Designing a minibinder for a hydrophobic helical face of a GntR-family protein

A methionine sits near the middle of this site, on a helix lined with leucines, with a tryptophan toward one end and a tyrosine toward the other. The target is a GntR C-terminal domain-containing protein from a marine sediment metagenome, and the binder is a 77-residue helical miniprotein. All structures and binding changes here come from computer predictions, not from lab measurements.

Target sequence: MKTPYDDDIAAMERKSSAVKSFHWEHSMASLKGKRQGWLDAHEKLLPLLRGMLEIARYYGGSDLEDKALEEHLAIIKQVEEVVKGEGTPGPTR

Starting binder: PSDEPLSPEDEAAIEALEKQVDELEKKGSTDPEEYVGPAEAILNLGKKVPQKEMIRLLDRFLSLVVKVQKKNLAAAQ

In silico complex, binder last:
């Protein structure tokens, strides 16, 4: 699983194999900063979303159907795998 | 959940939160950092607000965030 920025970073790295410029370095730093910000934000956000899903299921009066809640949980798990992939390979289990 | 009337402070917090969510939805933000604050605010309200208000906030916010997360995952493909 990849962040939204990883393909752009890889493409920028391939372009730099010949010549690097100040604009290239600035663009690369910006992409890496966005990537790190995305990871940091989800480290905080994902536990909050799981708490919200628990509350929504507990109340039972939500307009969200059980299928929609399960889909959101599956998406949260996918994003969690991307975040964890920074220090641990994906599915080893 | 609480059955007690909302305090003026909690009513203001809910109104500010709804405006913040409105602005995020209008601009179509896909930046997860912009959603951390609103998420914390909703959970901080948790037991302090009536169940109906909390359900409304959760439905609104979760529906928006799932779309944002789907867009982020699709961009990673």
């Amino acid at each position: 699983m990849k962040t939204p920025y990883d393909d752009d970073i890889a493409a920028m790295e391939r372009k730099s194999s010949a010549v690097k410029s100040f604009h290239w370095e600035h663009s690369m730093a910006s992409l890496k900063g966005k990537r790190q910000g995305w990871l940091d934000a989800h480290e905080k956000l994902l536990p909050l979303l799981r708490g919200m899903l628990e509350i929504a299921r507990y109340y039972g009066g939500s307009d969200l159907e059980d299928k929609a809640l399960e889909e959101h949980l599956a998406i949260i798990k996918q994003v969690e795998e991307v975040v964890k992939g920074e220090g641990t390979p994906g599915p080893t289990r | 959940p609480s059955d007690e009337p909302l305090s003026p402070e909690d009513e203001a917090a809910i109104e500010a939160l709804e405006k913040q969510v409105d602005e995020l939805e209008k601009k179509g933000s896909t930046d997860p950092e912009e959603y951390v604050g609103p998420a914390e605010a909703i959970l901080n309200l948790g037991k302090k607000v009536p169940q109906k208000e909390m359900i409304r906030l959760l439905d609104r916010f979760l529906s928006l965030v799932v779309k944002v997360q789907k867009k982020n995952l699709a961009a990673a493909q």

The binder lays its second and third helices across that methionine, the target's Met52, and its neighbours. Each design adds mutations to the template, meaning the best binder so far, and is compared with it.

The first design carries Gln51Asn, Asp59Gln and Leu73Ala. In the template, Gln51 touches the target's Tyr59, Asp59 its Leu64, and Leu73 its Ile75, Gln78 and Val79. The mutations leave the binder's predicted hold about as it was, and none is kept. Asn51 loses its contact, while Gln59 and Ala73 only graze the target. Fresh contacts elsewhere, such as binder Val36 with target Leu45, may compensate.

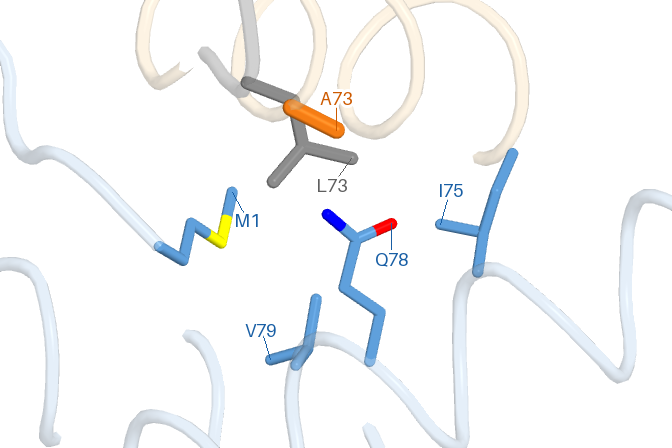
Leu73Ala beside target Met1, Ile75, Gln78 and Val79, with the old side chain gray, the new one orange and the target's residues blue. In every panel, a dashed line is a polar contact in that particular model; the text follows the consensus of the predictions, so the two can differ.

Next come Pro32Tyr, Leu43Ile and Gln51Ala. Pro32 nestles against the target's Trp38, Ala41 and His42, Leu43 lies on its Leu48 and Met52, and Gln51 meets its Tyr59. Predicted affinity falls sharply, so the template stays. The binder cannot be placed reliably, leaving no contacts to read. Tyrosine may be too bulky for the proline's niche, though the other mutations could contribute.

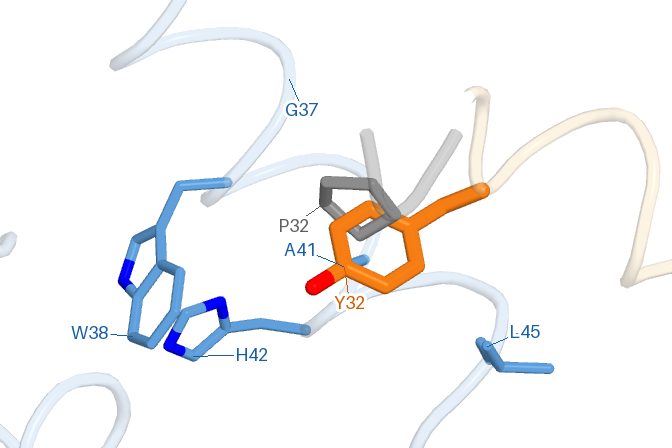
Pro32Tyr with target Trp38, Ala41, His42 and Leu45.

Another design combines Pro1Gln, Ala39Leu and Leu58Ile. Pro1 has no lasting contact, Ala39 touches the target's Leu48, and Leu58 covers its Met52, Ile55 and Ala56. Given these mutations, the binder is predicted to bind worse, and they are dropped. Leu39 reaches further, to target Leu49 and Met52, but Ile58 loses target Ala56, and binder Tyr35 and Met54 lose their contacts. Extra bulk in the centre may keep the helices from settling.

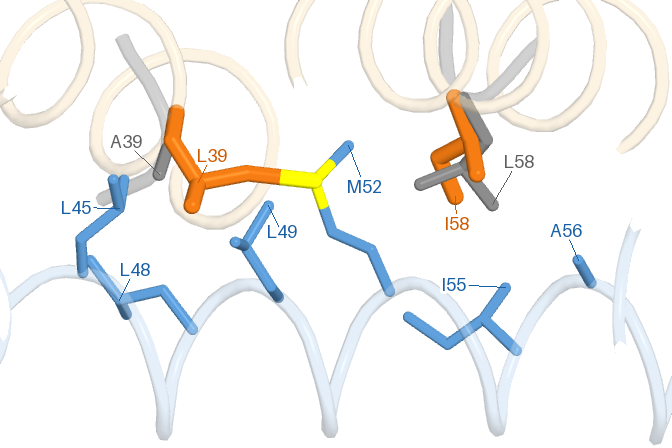
Ala39Leu and Leu58Ile with target Leu48, Leu49, Met52, Ile55 and Ala56.

Glu11Lys, Glu18Gln and Glu34Lys replace three glutamates that sit clear of the target, two in the first helix and one in the second. The modelled grip is essentially unchanged, and the template stands. The new residues stay clear too, which probably explains why such a large shift in charge matters so little.

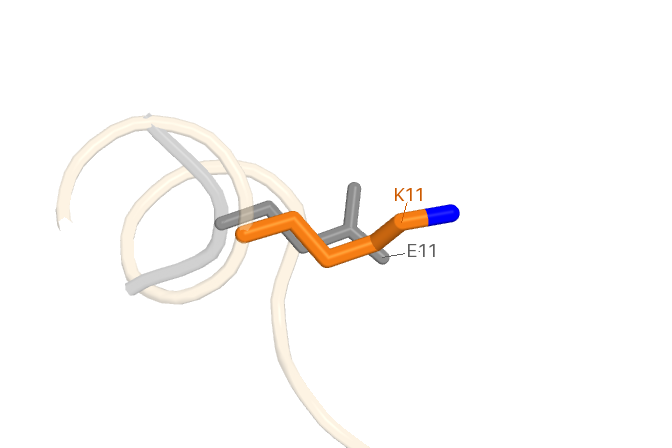
Glu11Lys, with no target residue close enough to draw.

Phe61Tyr, Val66Met and Lys70Ile all lie in the third helix. Phe61 rests on the target's Met52 and Val66 on its His72, while Lys70 touches its Ile75 and forms a salt bridge with its Glu71. Computed affinity stays level, and the mutations are set aside. Tyr61 keeps its partner, Met66 adds target Ile75, and Ile70 retains Ile75 but gives up the salt bridge. Either that bridge is worth little or the added nonpolar contact offsets it.

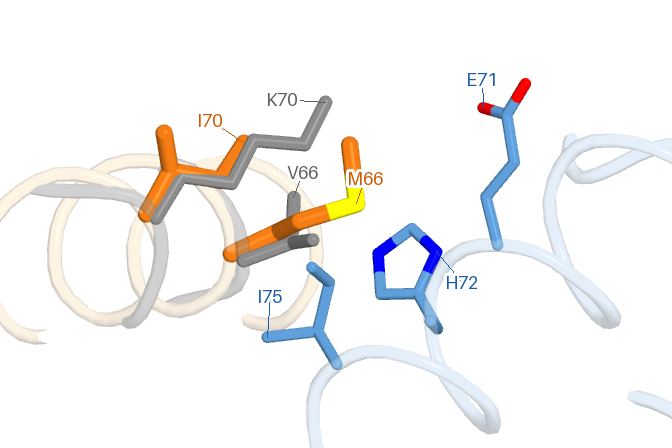
Val66Met and Lys70Ile with target Glu71, His72 and Ile75.

The next set is Ile42Gln, Ala75Gly and Ala76Glu. Ile42 touches the target's Met52, and near the binder's tail Ala75 brushes its Pro4 and Ala76 meets its Lys2. This variant is expected to bind no differently, and the template remains. The pose shifts and both tail positions let go, while Gln42 stays on target Met52. Binder Gln51 gains a hydrogen bond to the backbone of target Ala56, which may help balance the losses.

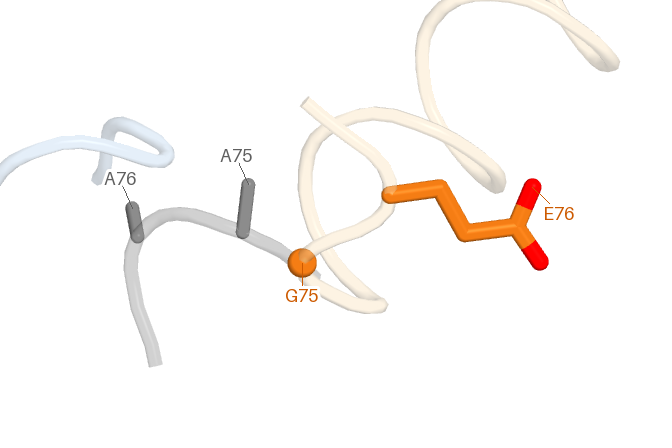
Ala76Glu and Ala75Gly, with the old binder overlaid on the new pose and no target residue near enough to draw.

Then come Pro1Ile, Pro32Asp and Tyr35Trp. Pro1 is free, Pro32 occupies its niche by the target's Trp38, Ala41 and His42, and Tyr35 leans on its Leu45. The predicted hold becomes far looser, and the design is discarded. No dependable pose emerges. Burying an aspartate's charge against target Trp38 would plausibly be costly, but the larger Trp35 could also crowd the interface.

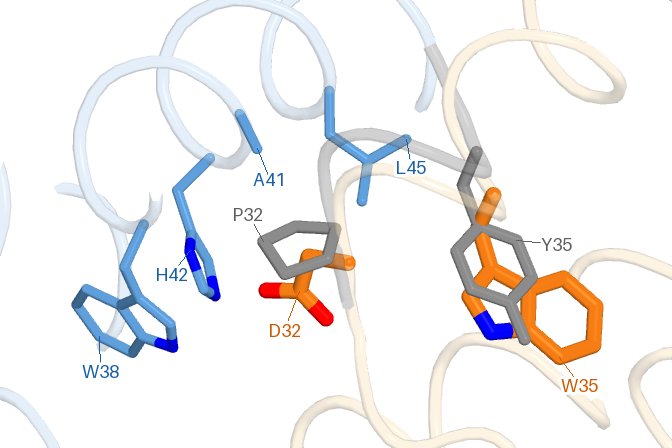
Pro32Asp and Tyr35Trp with target Trp38, Ala41, His42 and Leu45.

With Pro1Glu, Glu40Tyr and Ile55His, the residues replaced are the free Pro1, Glu40 on the target's Leu48, and Ile55 on its Tyr59. Modelled affinity holds steady, so nothing is carried forward. Tyr40 keeps the same partner and His55 adds target Gly60, while binder Lys70, Asn72 and Ala76 each lose a contact. Positions 40 and 55 seem to have room for a ring without clearly profiting from one.

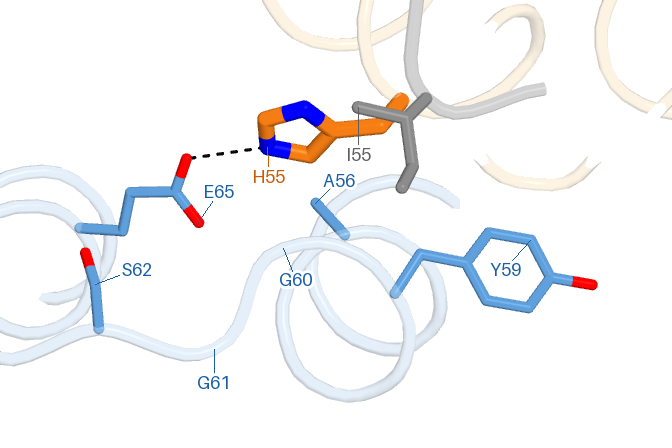
Ile55His with target Ala56, Tyr59, Gly60, Gly61 and Ser62.

Pro1Ala, Pro32Ala and Leu62Lys follow. Besides the free Pro1 and Pro32 in its niche, this changes Leu62, which spans the target's Met52 and His72. The binder is expected to bind worse with them, and the template is retained. Ala32 keeps only target His42, and Lys62 leaves Met52 to lie along His72 and Ile75, while binder Val65 and Val66 lose their partners. Alanine probably underfills the niche, and lysine's charge probably suits the greasy centre poorly.

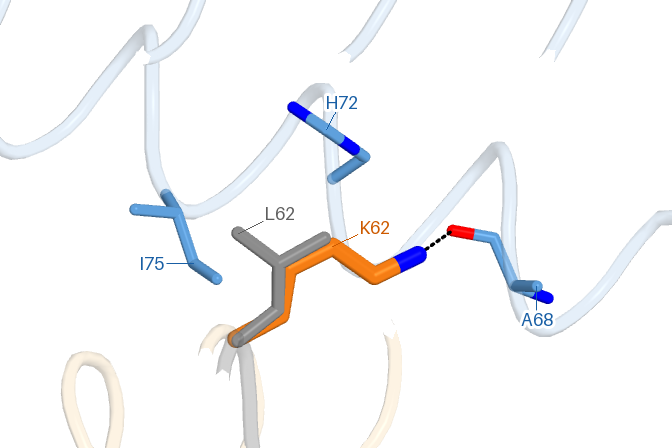
Leu62Lys with target Ala68, His72 and Ile75, the old binder overlaid on the new pose.

Now take Leu43Tyr, Pro50Lys and Val65Ala. Leu43 lies on the target's Leu48 and Met52, Pro50 sits in a loop without a regular partner, and Val65 touches its Leu49. The predicted hold is tighter, and this design becomes the template. Tyr43 stretches across target Leu48, Gly51, Met52 and Ile55, where the glycine's lack of a side chain plausibly makes room for a flat ring. Lys50 takes over target Tyr59 from binder Gln51 and Met54.

Ala65 still touches target Leu49, now joined by binder Phe61 and Leu62, and binder Ser63 gains a hydrogen bond to target His72. The smaller alanine may let the third helix sit closer, although the credit cannot be divided among the mutations.

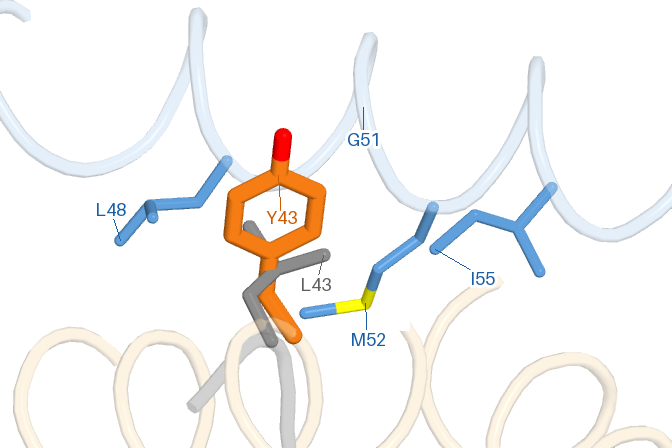
Leu43Tyr with target Leu48, Gly51, Met52 and Ile55.

On this template come Tyr35Ile, Ala76Val and Gln77Asp. Tyr35 touches the target's Leu45, Ala76 its Lys2, and Gln77 skims its Lys2 and Asp7. Predicted affinity falls, and the mutations are not kept. Ile35 holds on to target Leu45, but both tail positions disengage, binder Ile42 leaves target Met52, and the Ser63 hydrogen bond disappears. Changes at the edges may be disturbing the fit in the centre.

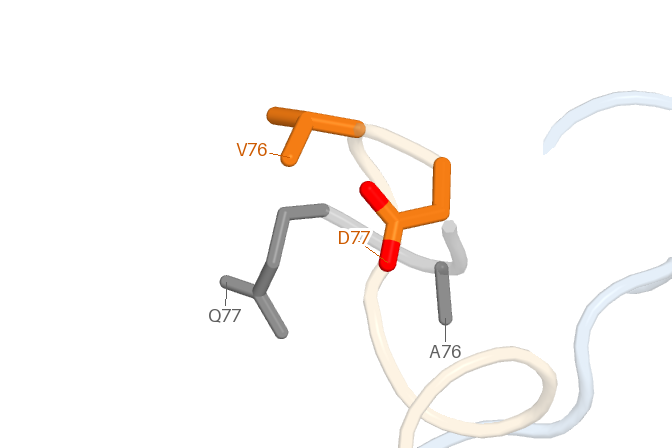
Ala76Val and Gln77Asp, with the old binder overlaid on the new pose and no target residue within drawing range.

The following design has Glu40Gln, Lys50Met and Phe61Asp. Glu40 touches the target's Leu48, Lys50 its Tyr59, and Phe61 its Leu49 and Met52. It is expected to bind far worse and is dropped. With no trustworthy pose the cause is uncertain, but Asp61 is the natural suspect. It puts a charge against hydrophobic side chains, at a position where tyrosine was tolerated.

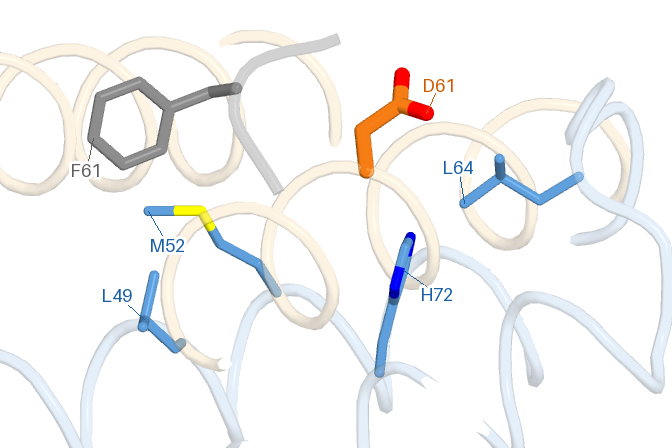
Phe61Asp overlaid on the template's pose, with target Leu49, Met52, Leu64 and His72.

Tyr35Phe, Ile42Glu and Ile55Val alter residues that touch the target's Leu45, Met52 and Ser62, respectively. They loosen the modelled hold, and the template stays. Phe35 keeps its partner and Val55 adds target Tyr59, but Glu42 hardly reaches Met52, and binder Ser63 loses its hydrogen bond. Since neutral glutamine was tolerated at 42 on the earlier template, the charge may be the trouble.

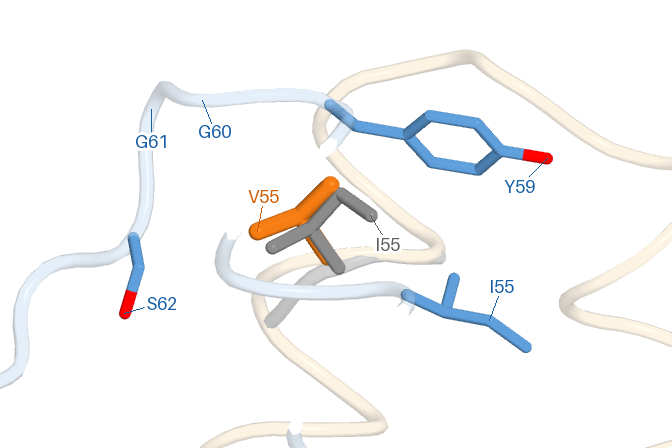
Binder Ile55Val with target Ile55, Tyr59, Gly60, Gly61 and Ser62.

Next are Lys50Leu, Asp59Ser and Ala76Asp. Lys50 lies against the target's Tyr59 and Ala76 against its Lys2. Asp59 now touches its Leu64 and hydrogen-bonds to its Ser62 and the backbone of its Asp63. Computed affinity drops steeply, so these are left behind. The prediction offers no convincing placement. Serine may be too short to maintain those bonds, and both designs that swap Lys50 for a nonpolar residue fare badly, though neither isolates it.

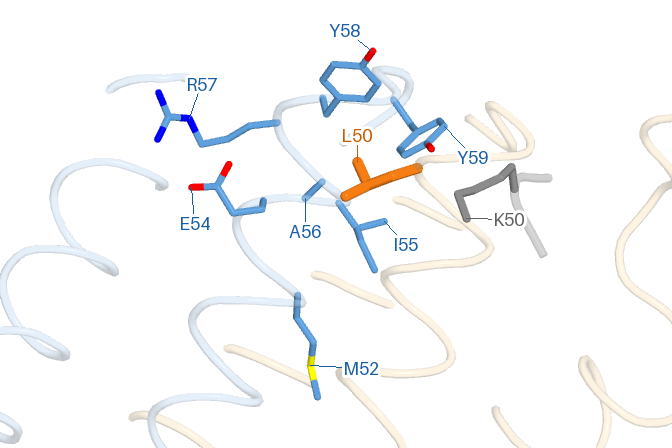
Lys50Leu overlaid on the template's pose, with target Ile55, Ala56, Tyr58 and Tyr59.

Another design makes Asp10Asn, Pro38Ala and Leu62Val. Asp10 and Pro38 lie away from the target, while Leu62 now rests on its Leu49 and Leu53. With these mutations the binder is predicted to bind better, and this becomes the template. Val62 contacts target Met52, Leu53 and His72, and binder Leu73 regains target Ile75, although Tyr35 leaves target Leu45. Valine may fit more compactly while staying nonpolar, unlike lysine. Asn10 and Ala38 make no contacts, but removing a proline from the second helix could help indirectly.

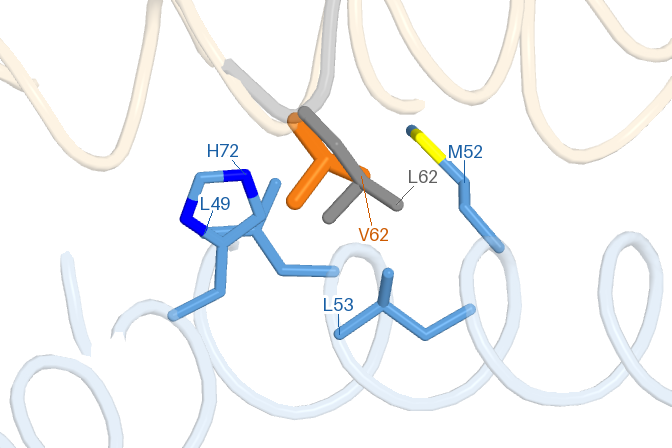
Leu62Val with target Leu49, Met52, Leu53 and His72.

Pro1Met, Gln69Tyr and Leu73Ala are then applied. Pro1 now touches the target's Gly60 and Gly61, Gln69 its Val79, and Leu73 its Ile75, Gln78 and Val79. The predicted hold is much looser, and the template stands. Binder Met1 makes a backbone hydrogen bond with target Tyr59, and Tyr69 hydrogen-bonds to target His42 while wedging among Leu46, Leu49, Ile75 and Val79. However, Ala73 touches nothing, and binder Asn72 loses target Pro4 and its hydrogen bond to Trp38. Leu73Ala was tolerated in the first design, so the tyrosine may be prying this end of the helix away.

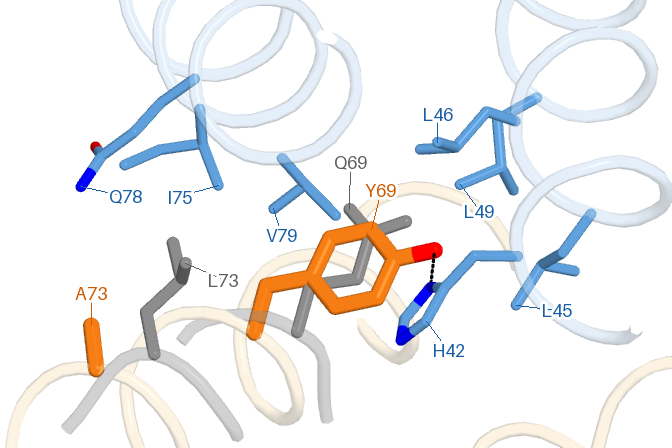
Gln69Tyr and Leu73Ala with target His42, Leu46, Leu49, Ile75, Gln78 and Val79.

The best design overall is therefore the starting binder with Asp10Asn, Pro38Ala, Leu43Tyr, Pro50Lys, Leu62Val and Val65Ala. It is predicted to bind far better than the start, through a confidently modelled interface.

Final binder: PSDEPLSPENEAAIEALEKQVDELEKKGSTDPEEYVGAAEAIYNLGKKVKQKEMIRLLDRFVSLAVKVQKKNLAAAQ

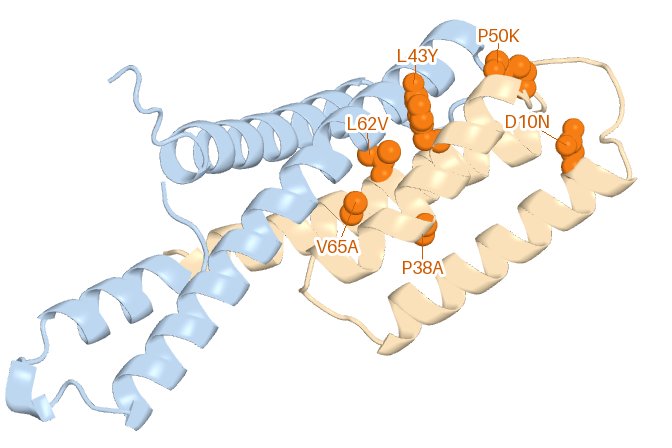
The final complex, with the target pale blue, the binder pale orange and the side chains that differ from the start as orange spheres.

The predictions favor a closely fitted, uncharged cover for the target's Leu48, Leu49, Met52 and Leu53. On the binder, that means tyrosine at 43, an aromatic ring at 61, Ile42 and Leu58 on the methionine, and compact residues at 39, 62 and 65. At one end, they favor Pro32 and the Asn72 hydrogen bond by target Trp38. At the other, they favor Lys50 on target Tyr59 and Asp59 bonding to the adjoining loop, while binder Ser63 bonds to target His72 nearby.

Since the mutations came in groups, the warnings are inferences too. The predictions argue against replacing Pro32, putting charges at binder positions 42, 61 or 62, and adding bulk at 39 or 69, even when a larger side chain touches more of the target.